# An antibody Fv against a Pseudonocardiaceae anti-sigma factor antagonist

The target was an anti-sigma factor antagonist from the bacterial family Pseudonocardiaceae, and the binder was an antibody Fv.

Target sequence: MAEPMGQPSPILDINVTRTGDVLAVAVTGELDIDTVPEVRAAISSGLSDPTSALVLDLSEIGFFSSAGLSLLLETRGRVGTLAIVATQRAVLRPIQLTSIAPLLNVFGSVDGALASIPSVQGAGQPK

Starting design: VH: QVQLVQSGAEVKKPGASVKVSCKAFGYTFTNNDIHWVRQAPGQGLEWVGWINPNSGESNYAQKFQGRVTMTRDTSISTAYMELSRLRSDDTAVYYCARENYDTGAWDIWGQGTMVTVSS VL: DIQMTQSPSSVSASVGDRVTIACRASESILKLLNWYQQRPGKAPQLLIYAASNLQSGVPSRFSGSGSGTDFTLTINSLQPEDFATYYCQQVLSDKSTFGGGTKLEIK

Structure prediction before any mutation:
Amino acid sequence: MAEPMGQPSPILDINVTRTGDVLAVAVTGELDIDTVPEVRAAISSGLSDPTSALVLDLSEIGFFSSAGLSLLLETRGRVGTLAIVATQRAVLRPIQLTSIAPLLNVFGSVDGALASIPSVQGAGQPK
Amino acid sequence: QVQLVQSGAEVKKPGASVKVSCKAFGYTFTNNDIHWVRQAPGQGLEWVGWINPNSGESNYAQKFQGRVTMTRDTSISTAYMELSRLRSDDTAVYYCARENYDTGAWDIWGQGTMVTVSS
Amino acid sequence: DIQMTQSPSSVSASVGDRVTIACRASESILKLLNWYQQRPGKAPQLLIYAASNLQSGVPSRFSGSGSGTDFTLTINSLQPEDFATYYCQQVLSDKSTFGGGTKLEIK
Repeated sequence: MAEPMGQPSPILDINVTRTGDVLAVAVTGELDIDTVPEVRAAISSGLSDPTSALVLDLSEIGFFSSAGLSLLLETRGRVGTLAIVATQRAVLRPIQLTSIAPLLNVFGSVDGALASIPSVQGAGQPK
Repeated sequence: QVQLVQSGAEVKKPGASVKVSCKAFGYTFTNNDIHWVRQAPGQGLEWVGWINPNSGESNYAQKFQGRVTMTRDTSISTAYMELSRLRSDDTAVYYCARENYDTGAWDIWGQGTMVTVSS
Repeated sequence: DIQMTQSPSSVSASVGDRVTIACRASESILKLLNWYQQRPGKAPQLLIYAASNLQSGVPSRFSGSGSGTDFTLTINSLQPEDFATYYCQQVLSDKSTFGGGTKLEIK
């Protein structure tokens, strides 16, 4: 009898949350030509409500292809503010090598990304 | 001069392990990833893996998973590749190469280390 | 993973000829393609990075073009020292891959 391999998660997992007009999408797994359409669909569904900023958390992505880069650039054009969370070489390296880093707001943590968004910052901190 | 200098040729029997070194000169060793590539006689270039000398993070081609380990010693600016459970089809010249982080170009290569696996 | 297909596998040419070598990626690699020259018994040497940028010290008779999936290396007016093997390489993925090589031989 074959034993289970201990496979804890699917190759793609998407978690969508919303706080006010800030949409947060966290993606686990691989971003390539086969998986990007599902992520795009999740973003599109979330954007059906008024959205001023999107936090796209890619910190759990293990593979990132040109389809992933295209998703970032197209998504940037769909919201007022796009904040990207990425810490790993698989994601950071393609962004650096294609010279699109100046077009993107890349952060090392979700907390850092959220702090950069004025509506979240203003809503959470009285002056 | 910027260069990578590799250890000398090795002759091994099947089932043994080999550890090849790659010493960096003329630049800050921890600034650039080191890749390992092999070339069997008369064949093309085959990527083995990379190591980040600063963090020690590495990644390997699937065919070498479980048989290759890449390490480094930052105090002597040296990267290592160890390949275990050697087979005759591991006979190849093994190269290390530096990746320029900004361009992705591998602008500096070691001279190569011939590893021969025979009985 | 991203597969790189190089053609032709060999080409015979004469000094002074123009030679074009093709490289195709299994998916878009944007412009993140390098070209290397390898002489027998020597390590590969970088010729071109990011599809079209000539590495310092490389003669201007070498040029590269392409983006996406289709790339070419062109050598104008071949010299005797250009008879070698040429490899393309994608560097979009951290798991880099090479084309199979093109051996350029004297006719």

The site combined a target loop, carrying F63, F64 and S65, with the helical residues S66, L69, R89, A90, R93, P94, L97 and T98. It offered positively charged arginines alongside hydrophobic and small polar side chains. Residues are numbered sequentially along each chain, without an antibody numbering scheme.

In the starting design, heavy-chain D33 formed a salt bridge with target R89, heavy-chain W50 lay against that arginine, and heavy-chain E99 paired with both target R89 and R93. Heavy-chain Y101 and D102 met target Q96, while the light chain reached target F63, S65, S66, R93, L97 and T98.

Each candidate was made from the working design, the best one up to that point, and compared with it. All structures and effects described here are model predictions, untested by experiment.

## The target loop and R89

The first candidate, light-chain S28Y + L92Q, ranked far lower than the starting design. Light-chain S28 had made a backbone hydrogen bond with target S66, and light-chain L92 had rested on target S65 and S66 while making a backbone hydrogen bond with R93. The altered Fv could not be placed reliably on the target. Crowding by the tyrosine or loss of the leucine's nonpolar surface may have been responsible, but the two were not separated.

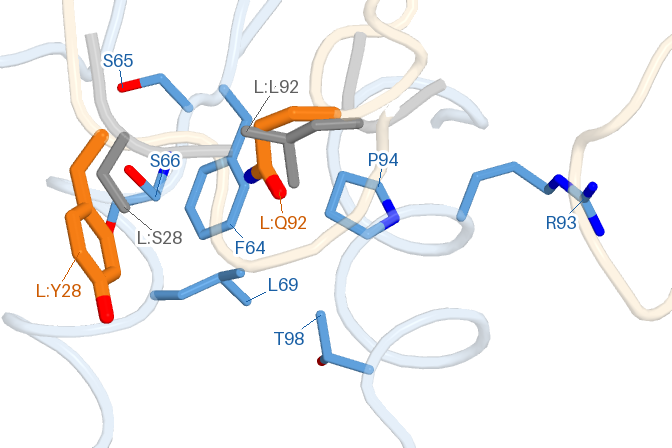
Light-chain S28Y + L92Q near target S65, S66, R93 and P94, with old side chains in gray, new ones in orange and target residues in blue. Dashes in these pictures mark polar contacts in a single prediction; only those that persist from model to model count as bonds in the text.

With heavy-chain D33R + light-chain S93W, computed binding went down sharply. The aspartate had paired with target R89 and the serine had touched target F63, but no dependable model of the new contacts emerged. An arginine facing R89 would probably be repelled, and tryptophan may have been too large for the space beside F63. Either could account for the result.

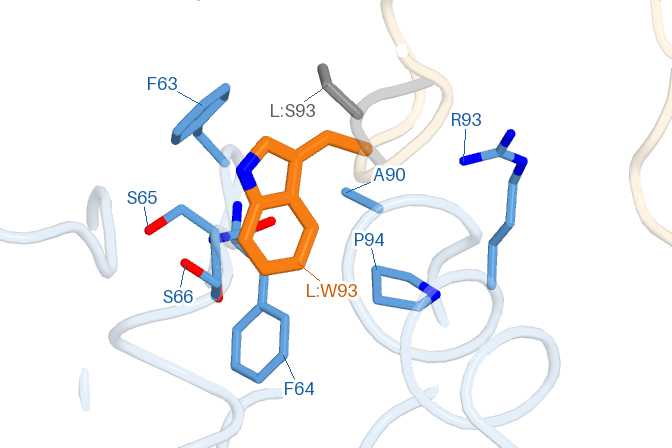
Light-chain S93W laid onto the earlier design's pose, near target F63, F64, S65 and R93.

## CDR-H3 beside target Q96 and L97

Heavy-chain G104R had a strongly negative predicted effect. The glycine had only grazed target L97, and with arginine the position of the Fv became uncertain. Glycine fits tight spaces and allows unusual backbone angles, so it may have mattered for clearance or loop shape despite making so little contact. The starting design remained the working design.

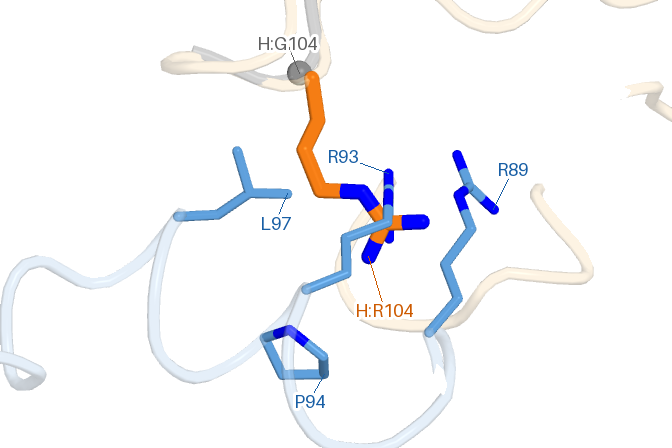
Heavy-chain G104R superimposed on the earlier design's pose, with target R89, R93, P94 and L97.

Heavy-chain Y101R was expected to be a stronger binder and became the working design. The tyrosine had packed against target Q96, whereas the arginine only brushed Q96 and L97, so the local contacts did not explain the gain. Elsewhere, light-chain D94 acquired a salt bridge with target R89. The benefit may therefore have been indirect, arising from a small shift in how the Fv sat.

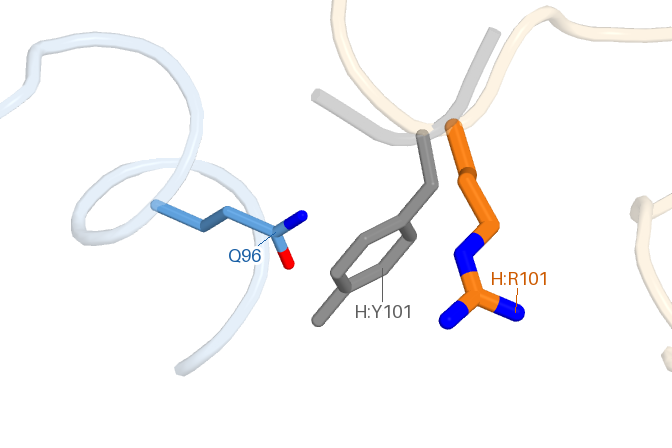
Heavy-chain Y101R beside target Q96.

## CDR-L3 and the surrounding loops

Computed binding went up with light-chain V91I + L92F, and both changes were carried forward. The leucine had covered target S65, S66 and P94; the phenylalanine kept those contacts and extended to F64 and L69. Light-chain I91 made only glancing contact with target L97.

Both changed positions lost their backbone hydrogen bonds with target R93, while heavy-chain N100 and R101 gained such bonds. Light-chain L32 also picked up target T98, and light-chain L30 lost target S66. A broad aromatic ring plausibly filled the hydrophobic patch better than leucine, although the gain belonged to the pair of changes.

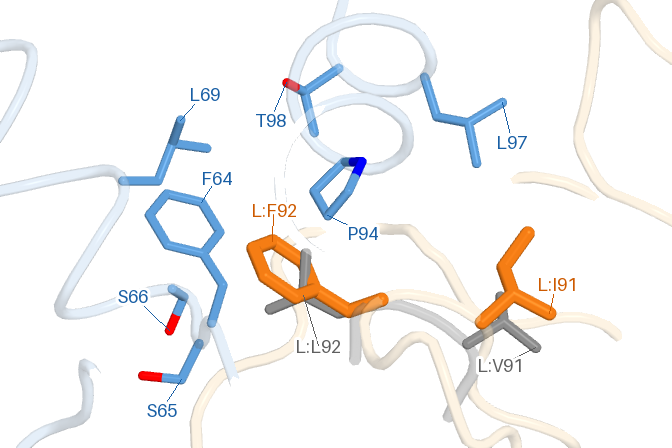
Light-chain V91I + L92F with target F64, S65, S66, L69, P94 and L97.

Light-chain F92T + D94G ranked far below this new working design. The threonine kept only a faint touch on target F64 and P94. Light-chain D94 had lain against target R89 and A90 and formed a salt bridge with R89, whereas glycine scarcely reached either. New contacts of light-chain I2 with target F63 and light-chain L30 with target S66 apparently could not make up for removing both a ring and a charge.

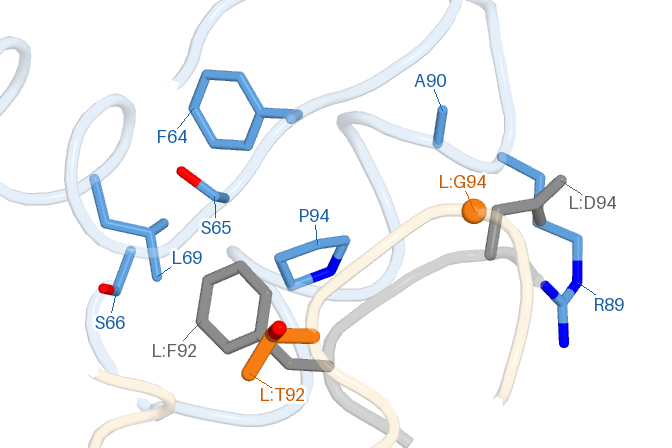
Light-chain F92T + D94G with target F64, L69, R89, A90 and P94.

The candidate carrying light-chain L32F + I91F + F92L was expected to be a much weaker binder. Light-chain F32 met target L97 and T98 as the leucine had, and light-chain F91 now pressed against L97. Light-chain L92, however, retained only target S66 and P94. Heavy-chain N100 lost its backbone hydrogen bond with target R93, while light-chain I2 gained contact with target F63. Rings near L97 seemed no substitute for one at position 92, and they may have caused crowding of their own.

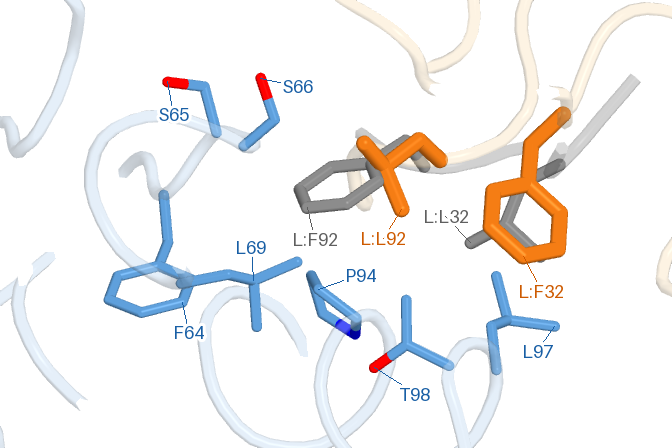
Light-chain L32F + F92L among target F64, S66, L69, P94, L97 and T98.

For light-chain D94Q alone, the predicted effect was large and negative. The glutamine lay against target R93, giving up the contacts with R89 and A90, salt bridge included. Heavy-chain N100 and R101 lost their backbone hydrogen bonds with target R93, light-chain I91 gained one, and light-chain F92 slipped off target F64. This suggested that the aspartate's pairing with R89 helped hold the wider interface in register, which a neutral amide could not do.

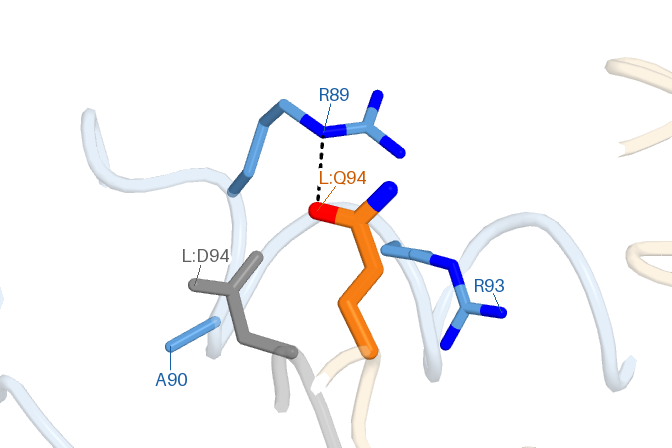
Light-chain D94Q with target R89, A90 and R93.

## CDR-H3 and the light chain around target R93

Heavy-chain E99D + R101T + light-chain F92A sent computed binding steeply down. Heavy-chain D99 preserved the salt bridges with target R89 and R93, and heavy-chain T101 preserved the backbone hydrogen bond with R93. The alanine, by contrast, hardly reached target F64 and P94 and left the rest of that patch. Loss of the ring was the likeliest cause, though the heavy-chain changes may have contributed.

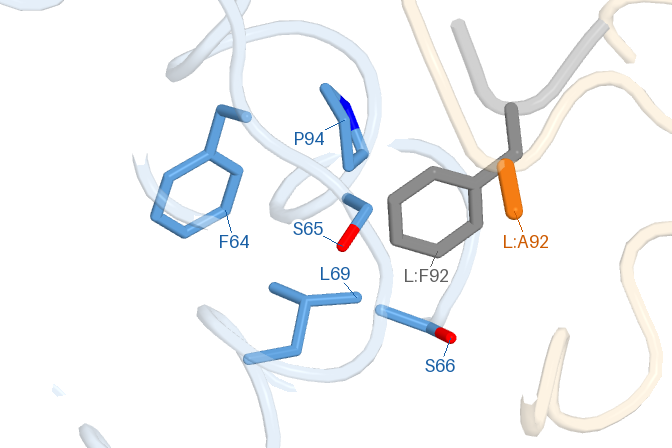
Light-chain F92A facing target F64, S65, S66, L69 and P94.

Next came heavy-chain R101Q + light-chain S28T + D94E, which ranked much lower. Heavy-chain Q101 merely skimmed target L97, and neither it nor heavy-chain N100 kept a backbone hydrogen bond with target R93. Light-chain T28 lost the corresponding bond with target S66. Light-chain E94 remained acidic but made no salt bridge, only grazing target R89 and A90.

Light-chain E27 also lost a hydrogen bond with target S65, and light-chain F92 lost target F64. No single change could be blamed, but the longer glutamate's failure to pair suggested that geometry mattered as well as charge at position 94.

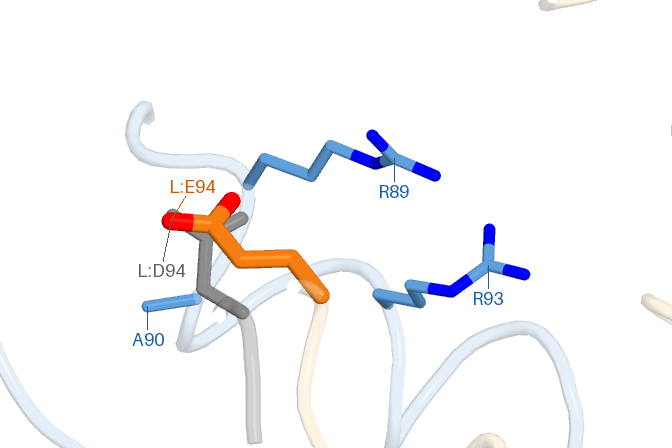
Light-chain D94E beside target R89, A90 and R93.

The predicted effect of heavy-chain E57N + R101D + light-chain S93A was positive, and all three entered the working design. Heavy-chain position 57 had no consistent target contact before or after, heavy-chain D101 kept the backbone hydrogen bond with target R93, and light-chain A93 sat against target F63 as the serine had. The contacts thus left the gain unexplained. An acid may suit the arginine-rich site better than another arginine, and alanine may suit a phenyl ring better than serine, but neither change was tried alone.

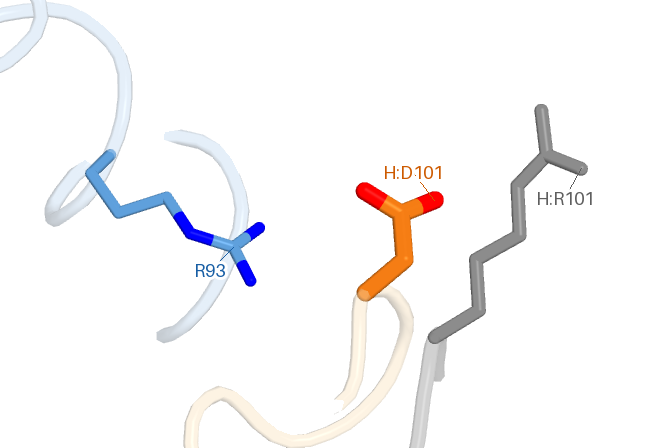
Heavy-chain R101D next to target R93.

## Contacts at target R89, S65 and S66

Heavy-chain D33W left computed binding about level and was not kept. The salt bridge with target R89 gave way to packing between the tryptophan and that arginine. Aromatic rings can interact favorably with arginine, so one kind of contact may have compensated for the other.

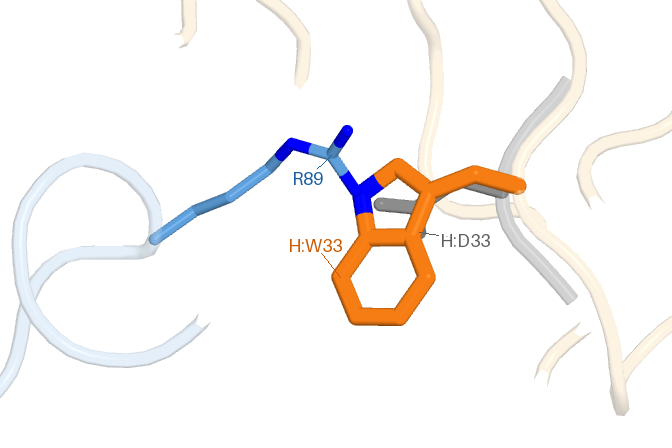
Heavy-chain D33W next to target R89.

Heavy-chain D33E + light-chain F92L + A93S was expected to be a weaker binder. The glutamate retained the salt bridge with target R89 and added packing against it, and the serine still touched target F63. The leucine held target S65 and S66 but lost F64, L69 and P94. Reduced coverage of the hydrophobic patch was again a plausible explanation, though it was not isolated.

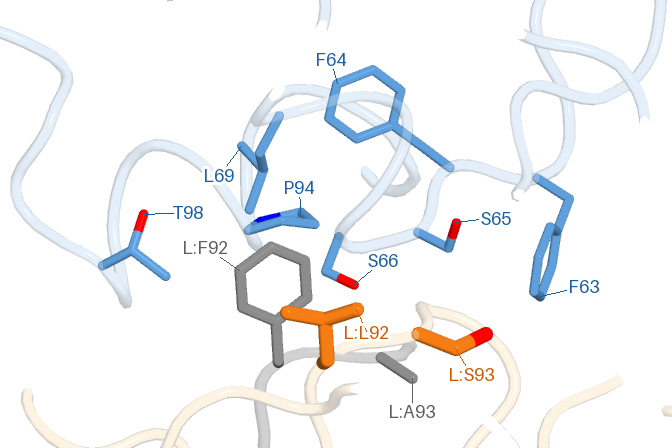
Light-chain F92L + A93S with target F63, F64, S65, S66, L69 and P94.

Light-chain E27D ranked about the same as the working design, which stayed as it was. Both acids made only marginal contact with target S65 and S66, consistent with a peripheral position. Light-chain F92 lost its contact with target F64 here too, so that contact alone did not appear decisive.

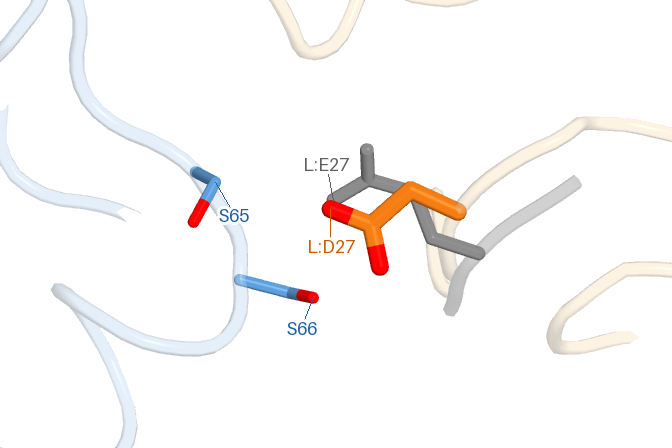
Light-chain E27D near target S65 and S66.

With light-chain D94W, computed binding went far down. The aspartate had contacted target R89 and A90, but the tryptophan variant gave no trustworthy arrangement of the complex. A bulky, neutral ring could not form the salt bridge with R89 and may not have fitted. The substitution tolerated at heavy-chain position 33 therefore did not transfer, even though both positions faced the same arginine.

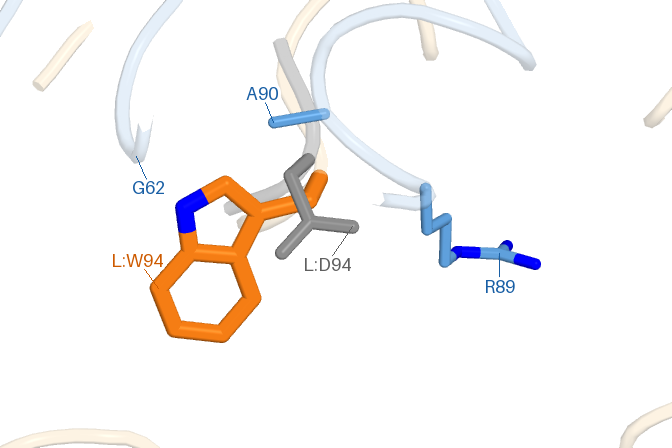
Light-chain D94W with target G62, R89 and A90.

## The whole interface

The best design overall carried heavy-chain E57N + Y101D and light-chain V91I + L92F + S93A. It ranked far higher than the start, and its interface was predicted with confidence.

Final design: VH: QVQLVQSGAEVKKPGASVKVSCKAFGYTFTNNDIHWVRQAPGQGLEWVGWINPNSGNSNYAQKFQGRVTMTRDTSISTAYMELSRLRSDDTAVYYCARENDDTGAWDIWGQGTMVTVSS VL: DIQMTQSPSSVSASVGDRVTIACRASESILKLLNWYQQRPGKAPQLLIYAASNLQSGVPSRFSGSGSGTDFTLTINSLQPEDFATYYCQQIFADKSTFGGGTKLEIK

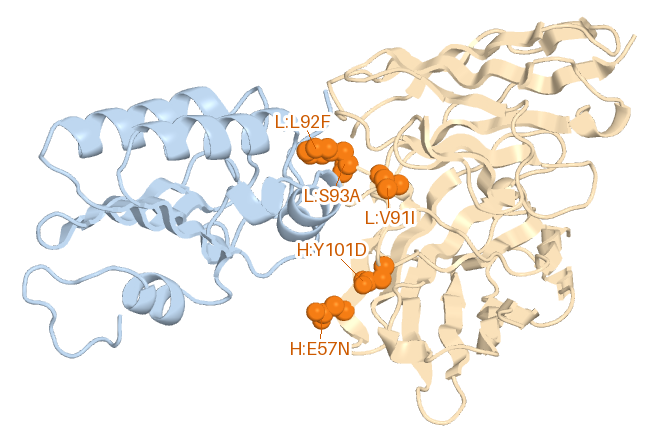
The final complex, with the target in pale blue, the binder in pale orange and side chains that differ from the start as orange spheres.

The predictions favored acidic side chains around target R89 and R93. The clearest case was the short aspartate at light-chain position 94, since every candidate that replaced it ranked far lower, including those with no other change. Heavy-chain E99 paired with both arginines, heavy-chain W50 lay against R89, and heavy-chain position 33 accepted aspartate or tryptophan. Heavy-chain N100 and D101 held target R93 through backbone hydrogen bonds, which at position 101 did not require a particular side chain.

On the hydrophobic part of the site, the favored designs had phenylalanine at light-chain position 92, spanning target F64, S65, S66, L69 and P94, although this position was never changed alone. Around it, the small light-chain A93 met target F63, light-chain S28 hydrogen-bonded with target S66, and light-chain L30 and L32 together covered target L97 and T98.

The predictions argued most directly against replacing light-chain D94 or putting a bulky, charged residue in place of heavy-chain G104. On the less direct evidence of combined changes, they also disfavored smaller side chains at light-chain position 92, arginine at heavy-chain position 33, and large aromatic rings at light-chain positions 28, 32, 91 and 93.